# Editing a nanobody against the ninG protein

Target, protein ninG from Bacteroidales: MNYKAKLDRIFSEYVRLRDSDSNGYGRCISCGKVVFWKDADAGHYVNRKHMSLRFDEKNVNLQCRSCNRFDEGNMIGYNHGLIEKYGDKVISYLDIKRHNISKIGPTEYTVLIKHYQQEVKRLKEQKGL

Starting nanobody (VHH): QVQLQESGGGLVQAGGSLRLSCAKSGRTDSIQATGWFRQAPGKEREFVAAINWDSGKTNYADSVKGRFTILRDKGMNTAYLQMNSLEPEDTAVYYCAAGTLAFLRSDDFDFWGQGTQVTVSS

Folding the sequences together gives this model.
């Protein structure tokens, strides 16, 4: 049963497409570097071990691999980018939600996987990617 | 395709107010930012204001802070620019712009309206 891994994969694809322009380029949430979506990660502000935020659309944003993999997520830059993108209240929203308990069952995983598969298809069609 | 239609421009005396509207139509569900730019004769187009469509976060050029307010009505799929305390230097063609990125940076806007003239007389 690989529901979580399947959702991780499709959600990552969704986030990177969501955060890219019609040429497939987006700005790293942490450093602002322009990157092609296939060469980027879907980086988490609050660690992905926190299930209440693992698939939260504000907690997960396009991030270049240098920041995500080699600069420990560049969390100072990420904080600044979130505030630039969503405003000051996003940080308190994430801090509050990280303490929620989230248990995702097989049915909910299936619904979410289908939802994000459709969103990825829609975004690719809309952006010509 | 995204279409942007500006309205509300016109002639106004210095110190007056004007409200511009920008109606979005077409495939607007990927639009994450809407903004206003302006271009006076003989000058480059300059950023005025922008708003994040989901969060409502705003960004303003220094020259308009405190005088202009960008607003959005998600139900009407429309952005507004309320312009108060207008000065002759605000005279320009005002363009509505939209982008698919969530940032409010001036180089992130991909779709443009045809513009509406604002003239501020002294």
């Amino acid at each position: 049963m690989n529901y979580k891994a399947k959702l991780d994969r499709i959600f990552s694809e969704y986030v990177r497409l969501r955060d890219s322009d019609s040429n497939g380029y987006g700005r790293c949430i942490s450093c602002g570097k322009v990157v092609f979506w296939k060469d980027a990660d879907a980086g988490h502000y609050v660690n992905r071990k926190h299930m209440s935020l693992r698939f939260d659309e504000k907690n997960v944003n396009l991030q270049c691999r240098s920041c995500n993999r080699f600069d420990e997520g560049n969390m100072i830059g990420y904080n600044h980018g979130l505030i630039e993108k969503y405003g000051d209240k996003v940080i308190s929203y994430l801090d509050i939600k990280r303490h929620n308990i989230s248990k995702i069952g097989p049915t909910e995983y299936t619904v979410l996987i289908k939802h994000y598969q459709q969103e990825v298809k829609r975004l690719k069609e809309q952006k010509g990617l | 395709q995204v279409q942007l239609q500006e309205s509300g421009g016109g002639l106004v005396q210095a110190g007056g107010s004007l409200r511009l509207s920008c109606a979005k139509s077409g495939r607007t569900d990927s639009i994450q930012a809407t903004g206003w730019f302006r271009q006076a004769p003989g000058k480059e187009r300059e950023f005025v204001a922008a708003i994040n469509w989901d969060s409502g976060k705003t960004n303003y050029a220094d020259s308009v802070k405190g005088r202009f307010t960008i607003l959005r009505d998600k139900g009407m799929n429309t952005a507004y620019l309320q312009m108060n305390s207008l000065e002759p230097e605000d005279t320009a063609v005002y363009y509505c712009a939209a982008g698919t990125l969530a940032f409010l940076r001036s180089d992130d806007f991909d779709f443009w309206g045809q513009g509406t003239q604002v003239t501020v007389s002294s």

The target site considered here comprised three stretches: Arg18 to Gly32, running from a helix through a loop into strands; Gly81 to Gly87, at a helix end; and the helical Arg122 to Lys127. Many of their side chains were charged or polar.

All structures and binding effects described here were computed, and none was measured. Numbering is sequential along each chain and follows no antibody scheme. Each mutant was built on and compared with the baseline, the best design up to that point. The first baseline was the starting nanobody, which the model could not place reliably on the target.

## 1. D107N

Per the model, D107N probably impaired recognition of the target. The edit replaced a carboxylate in the binder's CDR3 loop with a neutral amide of similar size. Neither design had a dependable pose, so contacts could not explain the loss. Asp107 was retained.

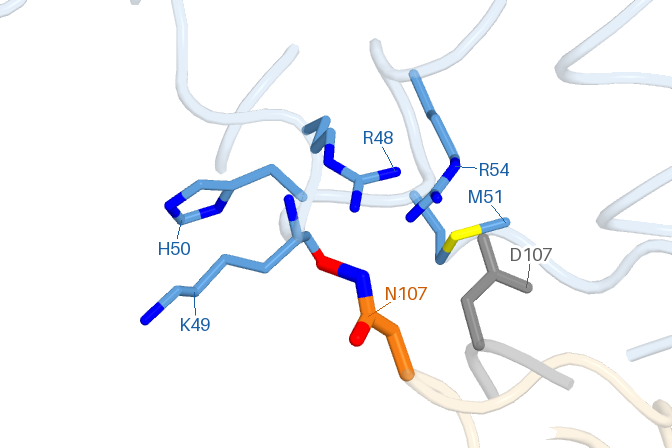
D107N in superimposed binders, with the old side chain gray, the new one orange, and target Arg48, Lys49, His50, Met51 and Arg54 blue. These views use one predicted model apiece and draw its polar contacts as dashes; some don't hold up in repeat predictions, and the text doesn't count them.

## 2. R105S

The computed verdict on R105S was that it was detrimental. A long, positive CDR3 side chain became a short hydroxyl-bearing one. With both poses uncertain, there was no telling whether charge or reach mattered. Arg105 stayed.

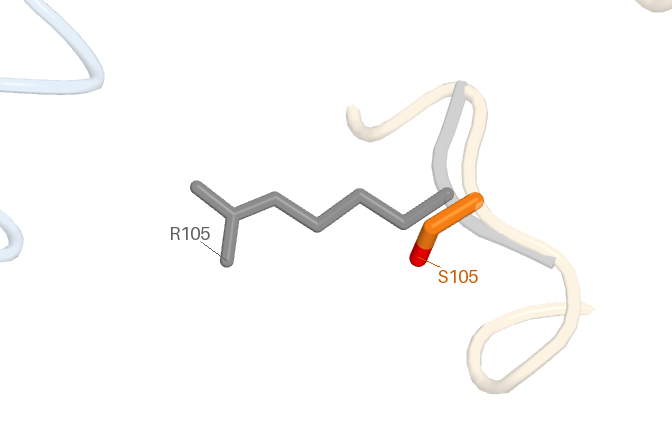
R105S in superimposed binders, with no target residue near enough to draw.

## 3. L101T

The predicted outcome of L101T was a loss of binding. Threonine offered less hydrophobic surface than leucine at this CDR3 position, a possible cause that could not be checked without a reliable pose. The starting design remained the baseline.

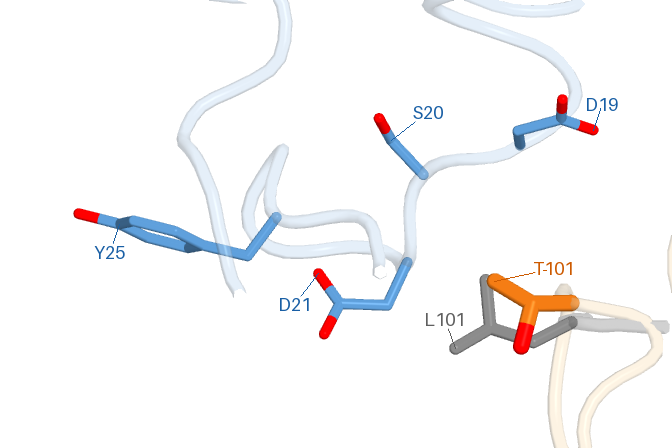
L101T beside target Asp19, Ser20, Asp21 and Tyr25.

## 4. T100Y + F103Y

For the T100Y + F103Y mutant, predicted affinity improved greatly, and a well-defined pose emerged. In CDR3, Tyr100 lay against target Asp21, Ser22 and Lys127, spanning two stretches of the site. Tyr103 rested on target Arg27, Ile29 and Glu84.

Tyrosine combines a broad ring with a polar tip, which plausibly suited a surface where packing had to occur among charged groups. The edits came together, so this mutant could not apportion the credit. Both entered the baseline.

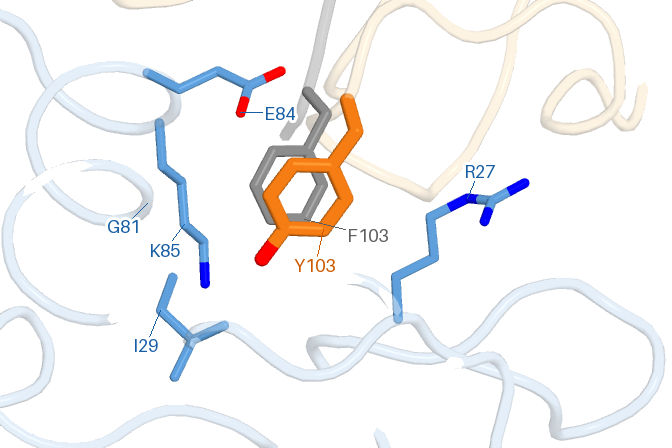
F103Y among target Arg27, Ile29, Gly81, Glu84 and Lys85.

## 5. D108Y

With D108Y, the complex was predicted to form far less readily. Asp108 in CDR3 had packed against target Arg27 and formed a salt bridge with it, whereas the mutant could no longer be placed with confidence. A bulky, neutral ring was probably a poor substitute for that charge pair, and the edit was dropped.

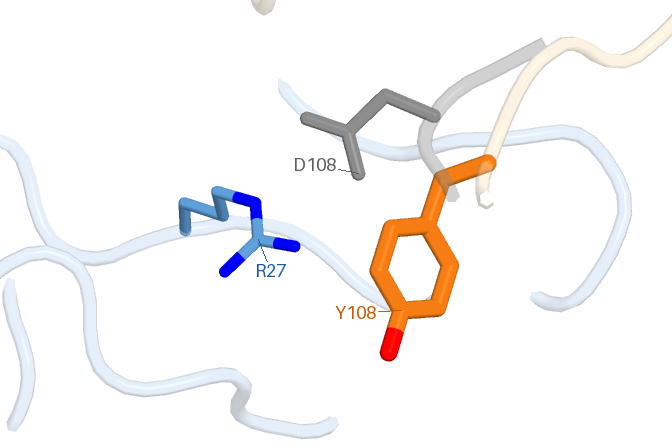
D108Y in superimposed binders, next to target Arg27.

## 6. D29N

The D29N mutant probably bound far worse, according to the model. Asp29 in CDR1 had made a salt bridge to target Arg122 and a hydrogen bond to target Gln126. With asparagine, the pose became uncertain. Because an amide keeps the size and can still hydrogen-bond, the missing charge was the likelier cause. Asp29 was kept.

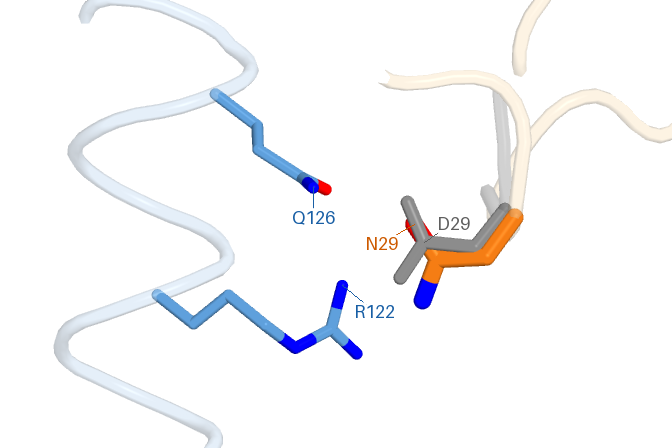
D29N in superimposed binders, with target Arg122 and Gln126.

## 7. D110E

Per the model, D110E probably enhanced recognition of the target by a wide margin. Asp110 in CDR3 had hydrogen-bonded to the side chain and backbone of target Ser22. Glu110 kept those bonds and added packing against target Asp21, although the two negative charges remained close.

Elsewhere, binder Arg27 gained packing and a salt bridge with target Glu125, and binder Gln32 gained a hydrogen bond to the backbone of target Arg18. The extra methylene may have let CDR1 settle in while CDR3 kept its hold. This mutant became the baseline.

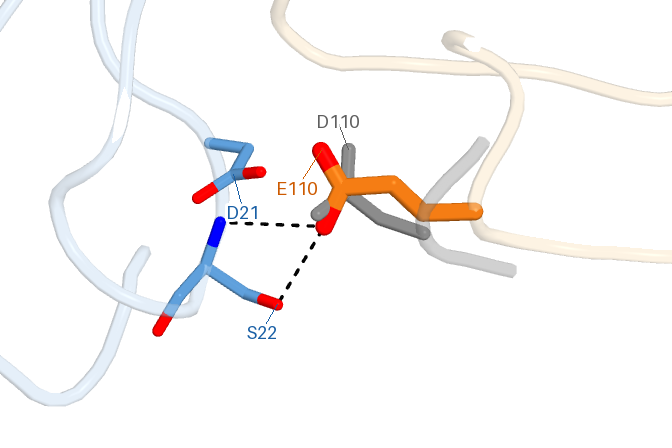
D110E beside target Asp21 and Ser22.

## 8. L101F + E110A

The model judged L101F + E110A strongly detrimental. Leu101 had nestled against target Ser20 and Asp21, on the same loop that Glu110 held, and the mutant had no trustworthy pose. Phenylalanine added bulk while alanine removed the group that bonded to target Ser22, so either could have been responsible. Neither was carried forward.

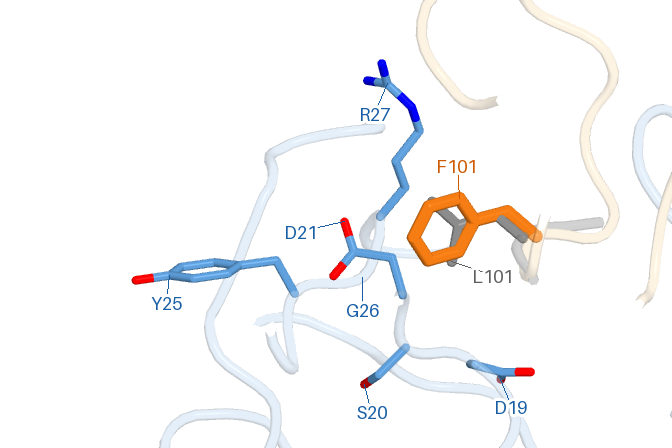
L101F in superimposed binders, with target Asp19 to Asp21 and Tyr25 to Arg27.

## 9. R27Y + E110L

The computed outcome of R27Y + E110L was a large loss of binding. Binder Arg27, in CDR1, had lain along target Glu125 and Gln126 and paired its charge with the former. Tyrosine could not supply that salt bridge, nor could leucine supply the hydrogen bonds of Glu110. The pose became unreliable, the two effects could not be separated, and the baseline stood.

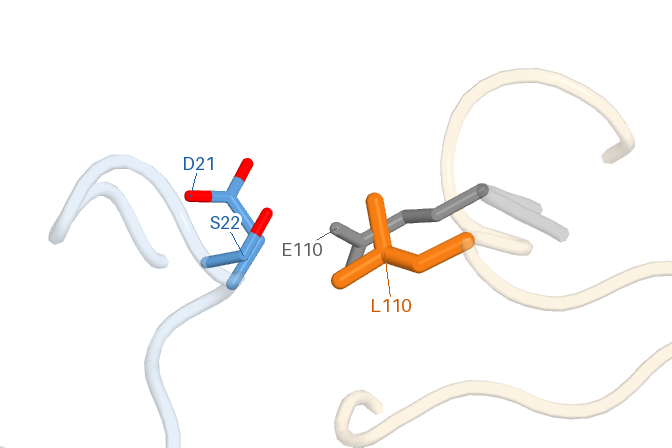
E110L beside target Asp21 and Ser22.

## 10. E110L

For E110L alone, predicted affinity declined steeply, and the model again found no convincing pose. Leucine removed the like charge near target Asp21, but also the ability to hydrogen-bond to target Ser22 through the side chain. Those bonds apparently outweighed the repulsion, and Glu110 stayed. Since this edit was so damaging by itself, the effect of R27Y remained unknown.

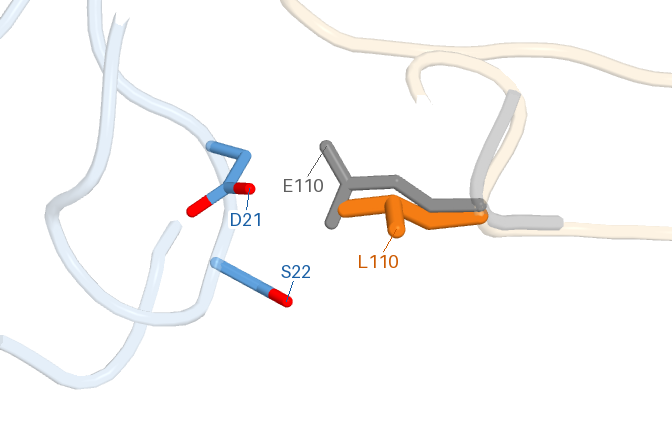
E110L in superimposed binders, with target Asp21 and Ser22.

## 11. D107Y

With D107Y, the complex was expected to form much less readily. Asp107 had only grazed target Arg27, and Tyr107 made no consistent contact. Binder Leu101 gained packing against target Asp19, but the salt bridge from binder Arg27 to target Glu125 disappeared. So did the bond from binder Gln32 to the backbone of target Arg18, and the packing of binder Ala102 against target Lys85.

Direct contacts at position 107 explained little. As asparagine had also fared worse, the aspartate may have helped to shape CDR3, and it was retained.

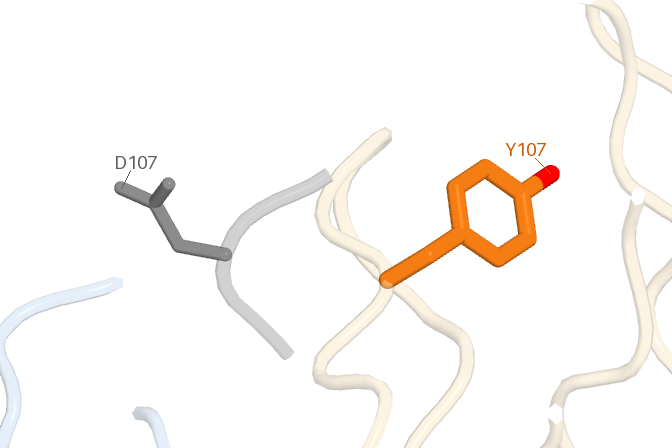
D107Y in superimposed binders, with no target residue within drawing range.

## 12. Y100S

The Y100S mutant was predicted to bind far worse. In the baseline, Tyr100 covered target Asp21, Ser22 and Lys127 and hydrogen-bonded to the backbone of target Gln126. Serine merely brushed the site. Binder Arg27 also lost its packing against target Glu125, and binder Ser30 its hydrogen bond to target Arg122. The reach of tyrosine seemed to steady the interface beyond its own contacts. Tyr100 stayed.

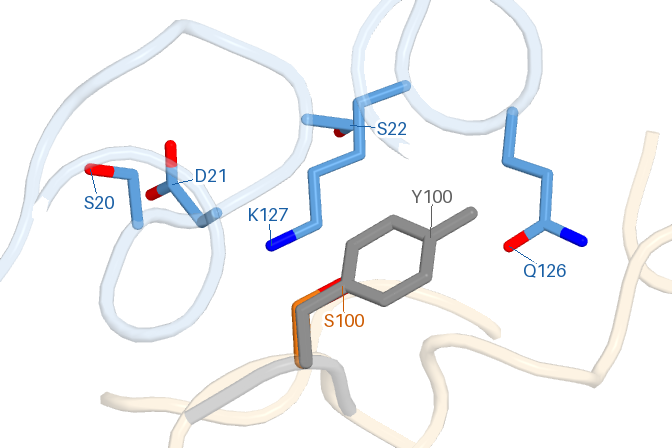
Y100S among target Ser20, Asp21, Ser22, Gln126 and Lys127.

## 13. K57H + A102V

The computed verdict on K57H + A102V was that it was highly detrimental. In CDR2, Lys57 had touched target Glu84 and Gly87, while His57 touched target Tyr86 and Gly87. In CDR3, Val102 met target Lys85 just as alanine had.

Nearby, binder Ser55 lost contact with target Tyr86, and binder Tyr103 with target Ile29 and Lys85. Either the shorter histidine or the bulkier valine could have disturbed the fit around this helix end. Both edits were discarded.

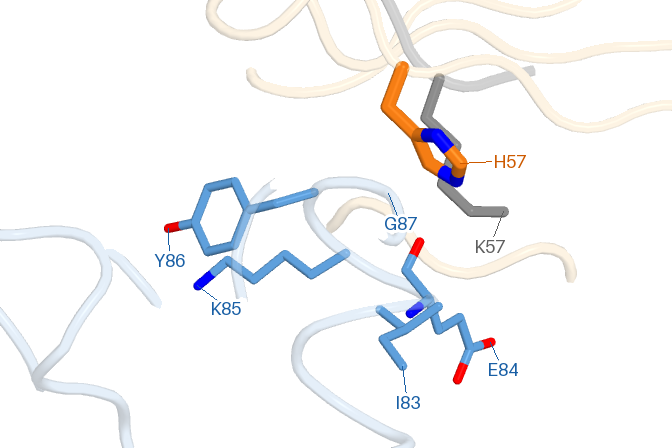
K57H beside target Ile83, Glu84, Lys85, Tyr86 and Gly87.

## 14. L101F

The modelled outcome of L101F alone was a severe loss of binding. Leucine's fit against target Ser20 and Asp21 gave way to an uncertain pose. Given the earlier threonine result, this position seemed to prefer a medium-sized aliphatic side chain, and Leu101 was kept. L101F was also enough to account for mutant 8, leaving the effect of E110A unresolved.

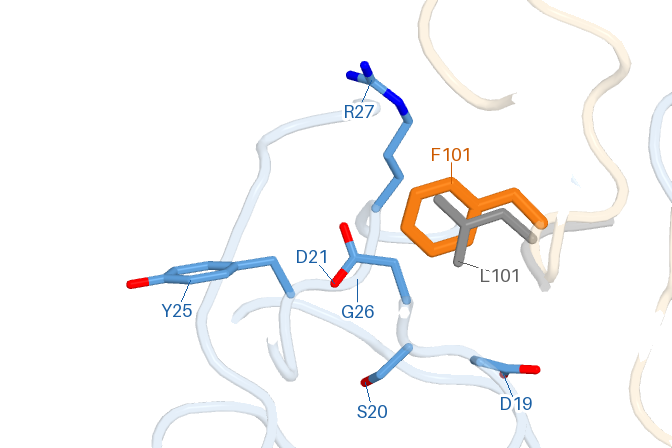
L101F among target Asp19, Ser20, Asp21, Tyr25, Gly26 and Arg27.

## 15. Y100S + D108Q

For Y100S + D108Q, computed affinity declined sharply, and no reliable pose remained. The edits removed both the ring that spanned target Asp21, Ser22 and Lys127 and the charge that paired with target Arg27. Y100S had already been very harmful alone, so the part played by glutamine was unclear. The baseline was unchanged.

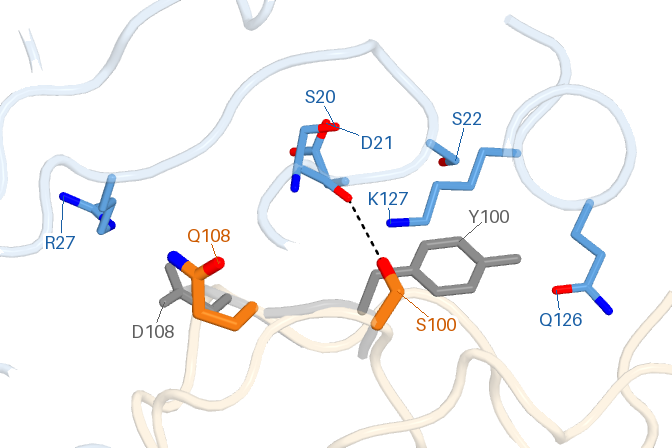
Y100S + D108Q with target Ser20, Asp21, Ser22, Arg27, Gln126 and Lys127.

## 16. K57R

With K57R, the complex was predicted to form more readily. Lys57 had rested against target Glu84 and Gly87. Arg57 gave up the glycine contact, kept the packing against Glu84 and added a hydrogen bond to its backbone. Helix ends often expose carbonyl oxygens, and the long reach and multiple donors of arginine probably suited this one. The edit was carried forward.

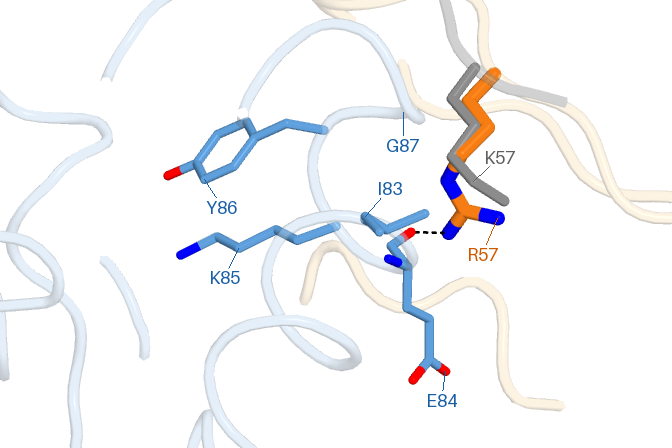
K57R beside target Ile83, Glu84, Lys85, Tyr86 and Gly87.

## The resulting design and what the target wanted

The best design overall carried K57R + T100Y + F103Y + D110E. It had a confidently modelled interface and was predicted to bind far better than the start.

Final nanobody: QVQLQESGGGLVQAGGSLRLSCAKSGRTDSIQATGWFRQAPGKEREFVAAINWDSGRTNYADSVKGRFTILRDKGMNTAYLQMNSLEPEDTAVYYCAAGYLAYLRSDDFEFWGQGTQVTVSS

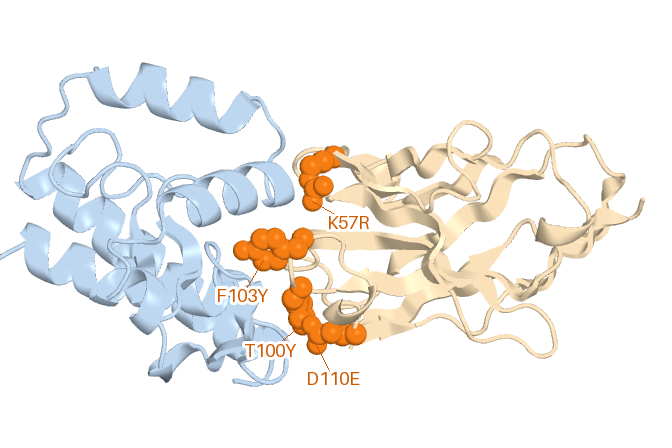
The whole final complex, with the target pale blue, the binder pale orange and the side chains that differ from the start as orange spheres.

The predictions favored an interface built around CDR3. Against the target's Ser20 to Ser22 loop, they preferred tyrosine at binder position 100, leucine at 101 and a hydrogen-bonding glutamate at 110, even beside a like charge. Around target Arg27, they favored an acid at binder position 108, accompanied by Tyr103, whose edit was never tested alone. Binder Arg105 also lay there and formed a salt bridge with target Glu84.

The other loops held the helices. In CDR2, arginine at 57 was favored, apparently for its bond to the backbone of target Glu84. In CDR1, binder Arg27, Asp29 and Ser30 hydrogen-bonded to the target helix bearing Arg122, Glu125 and Gln126. Aspartate was preferred to asparagine at 29, although its earlier salt bridge was absent from the final model.

The predictions argued against removing the acids at binder positions 29, 107, 108 and 110, shrinking Tyr100 or Arg105 to serine, and giving position 101 a small polar or an aromatic side chain. Once a pose was established, they favored conservative edits that kept a charge and extended its reach.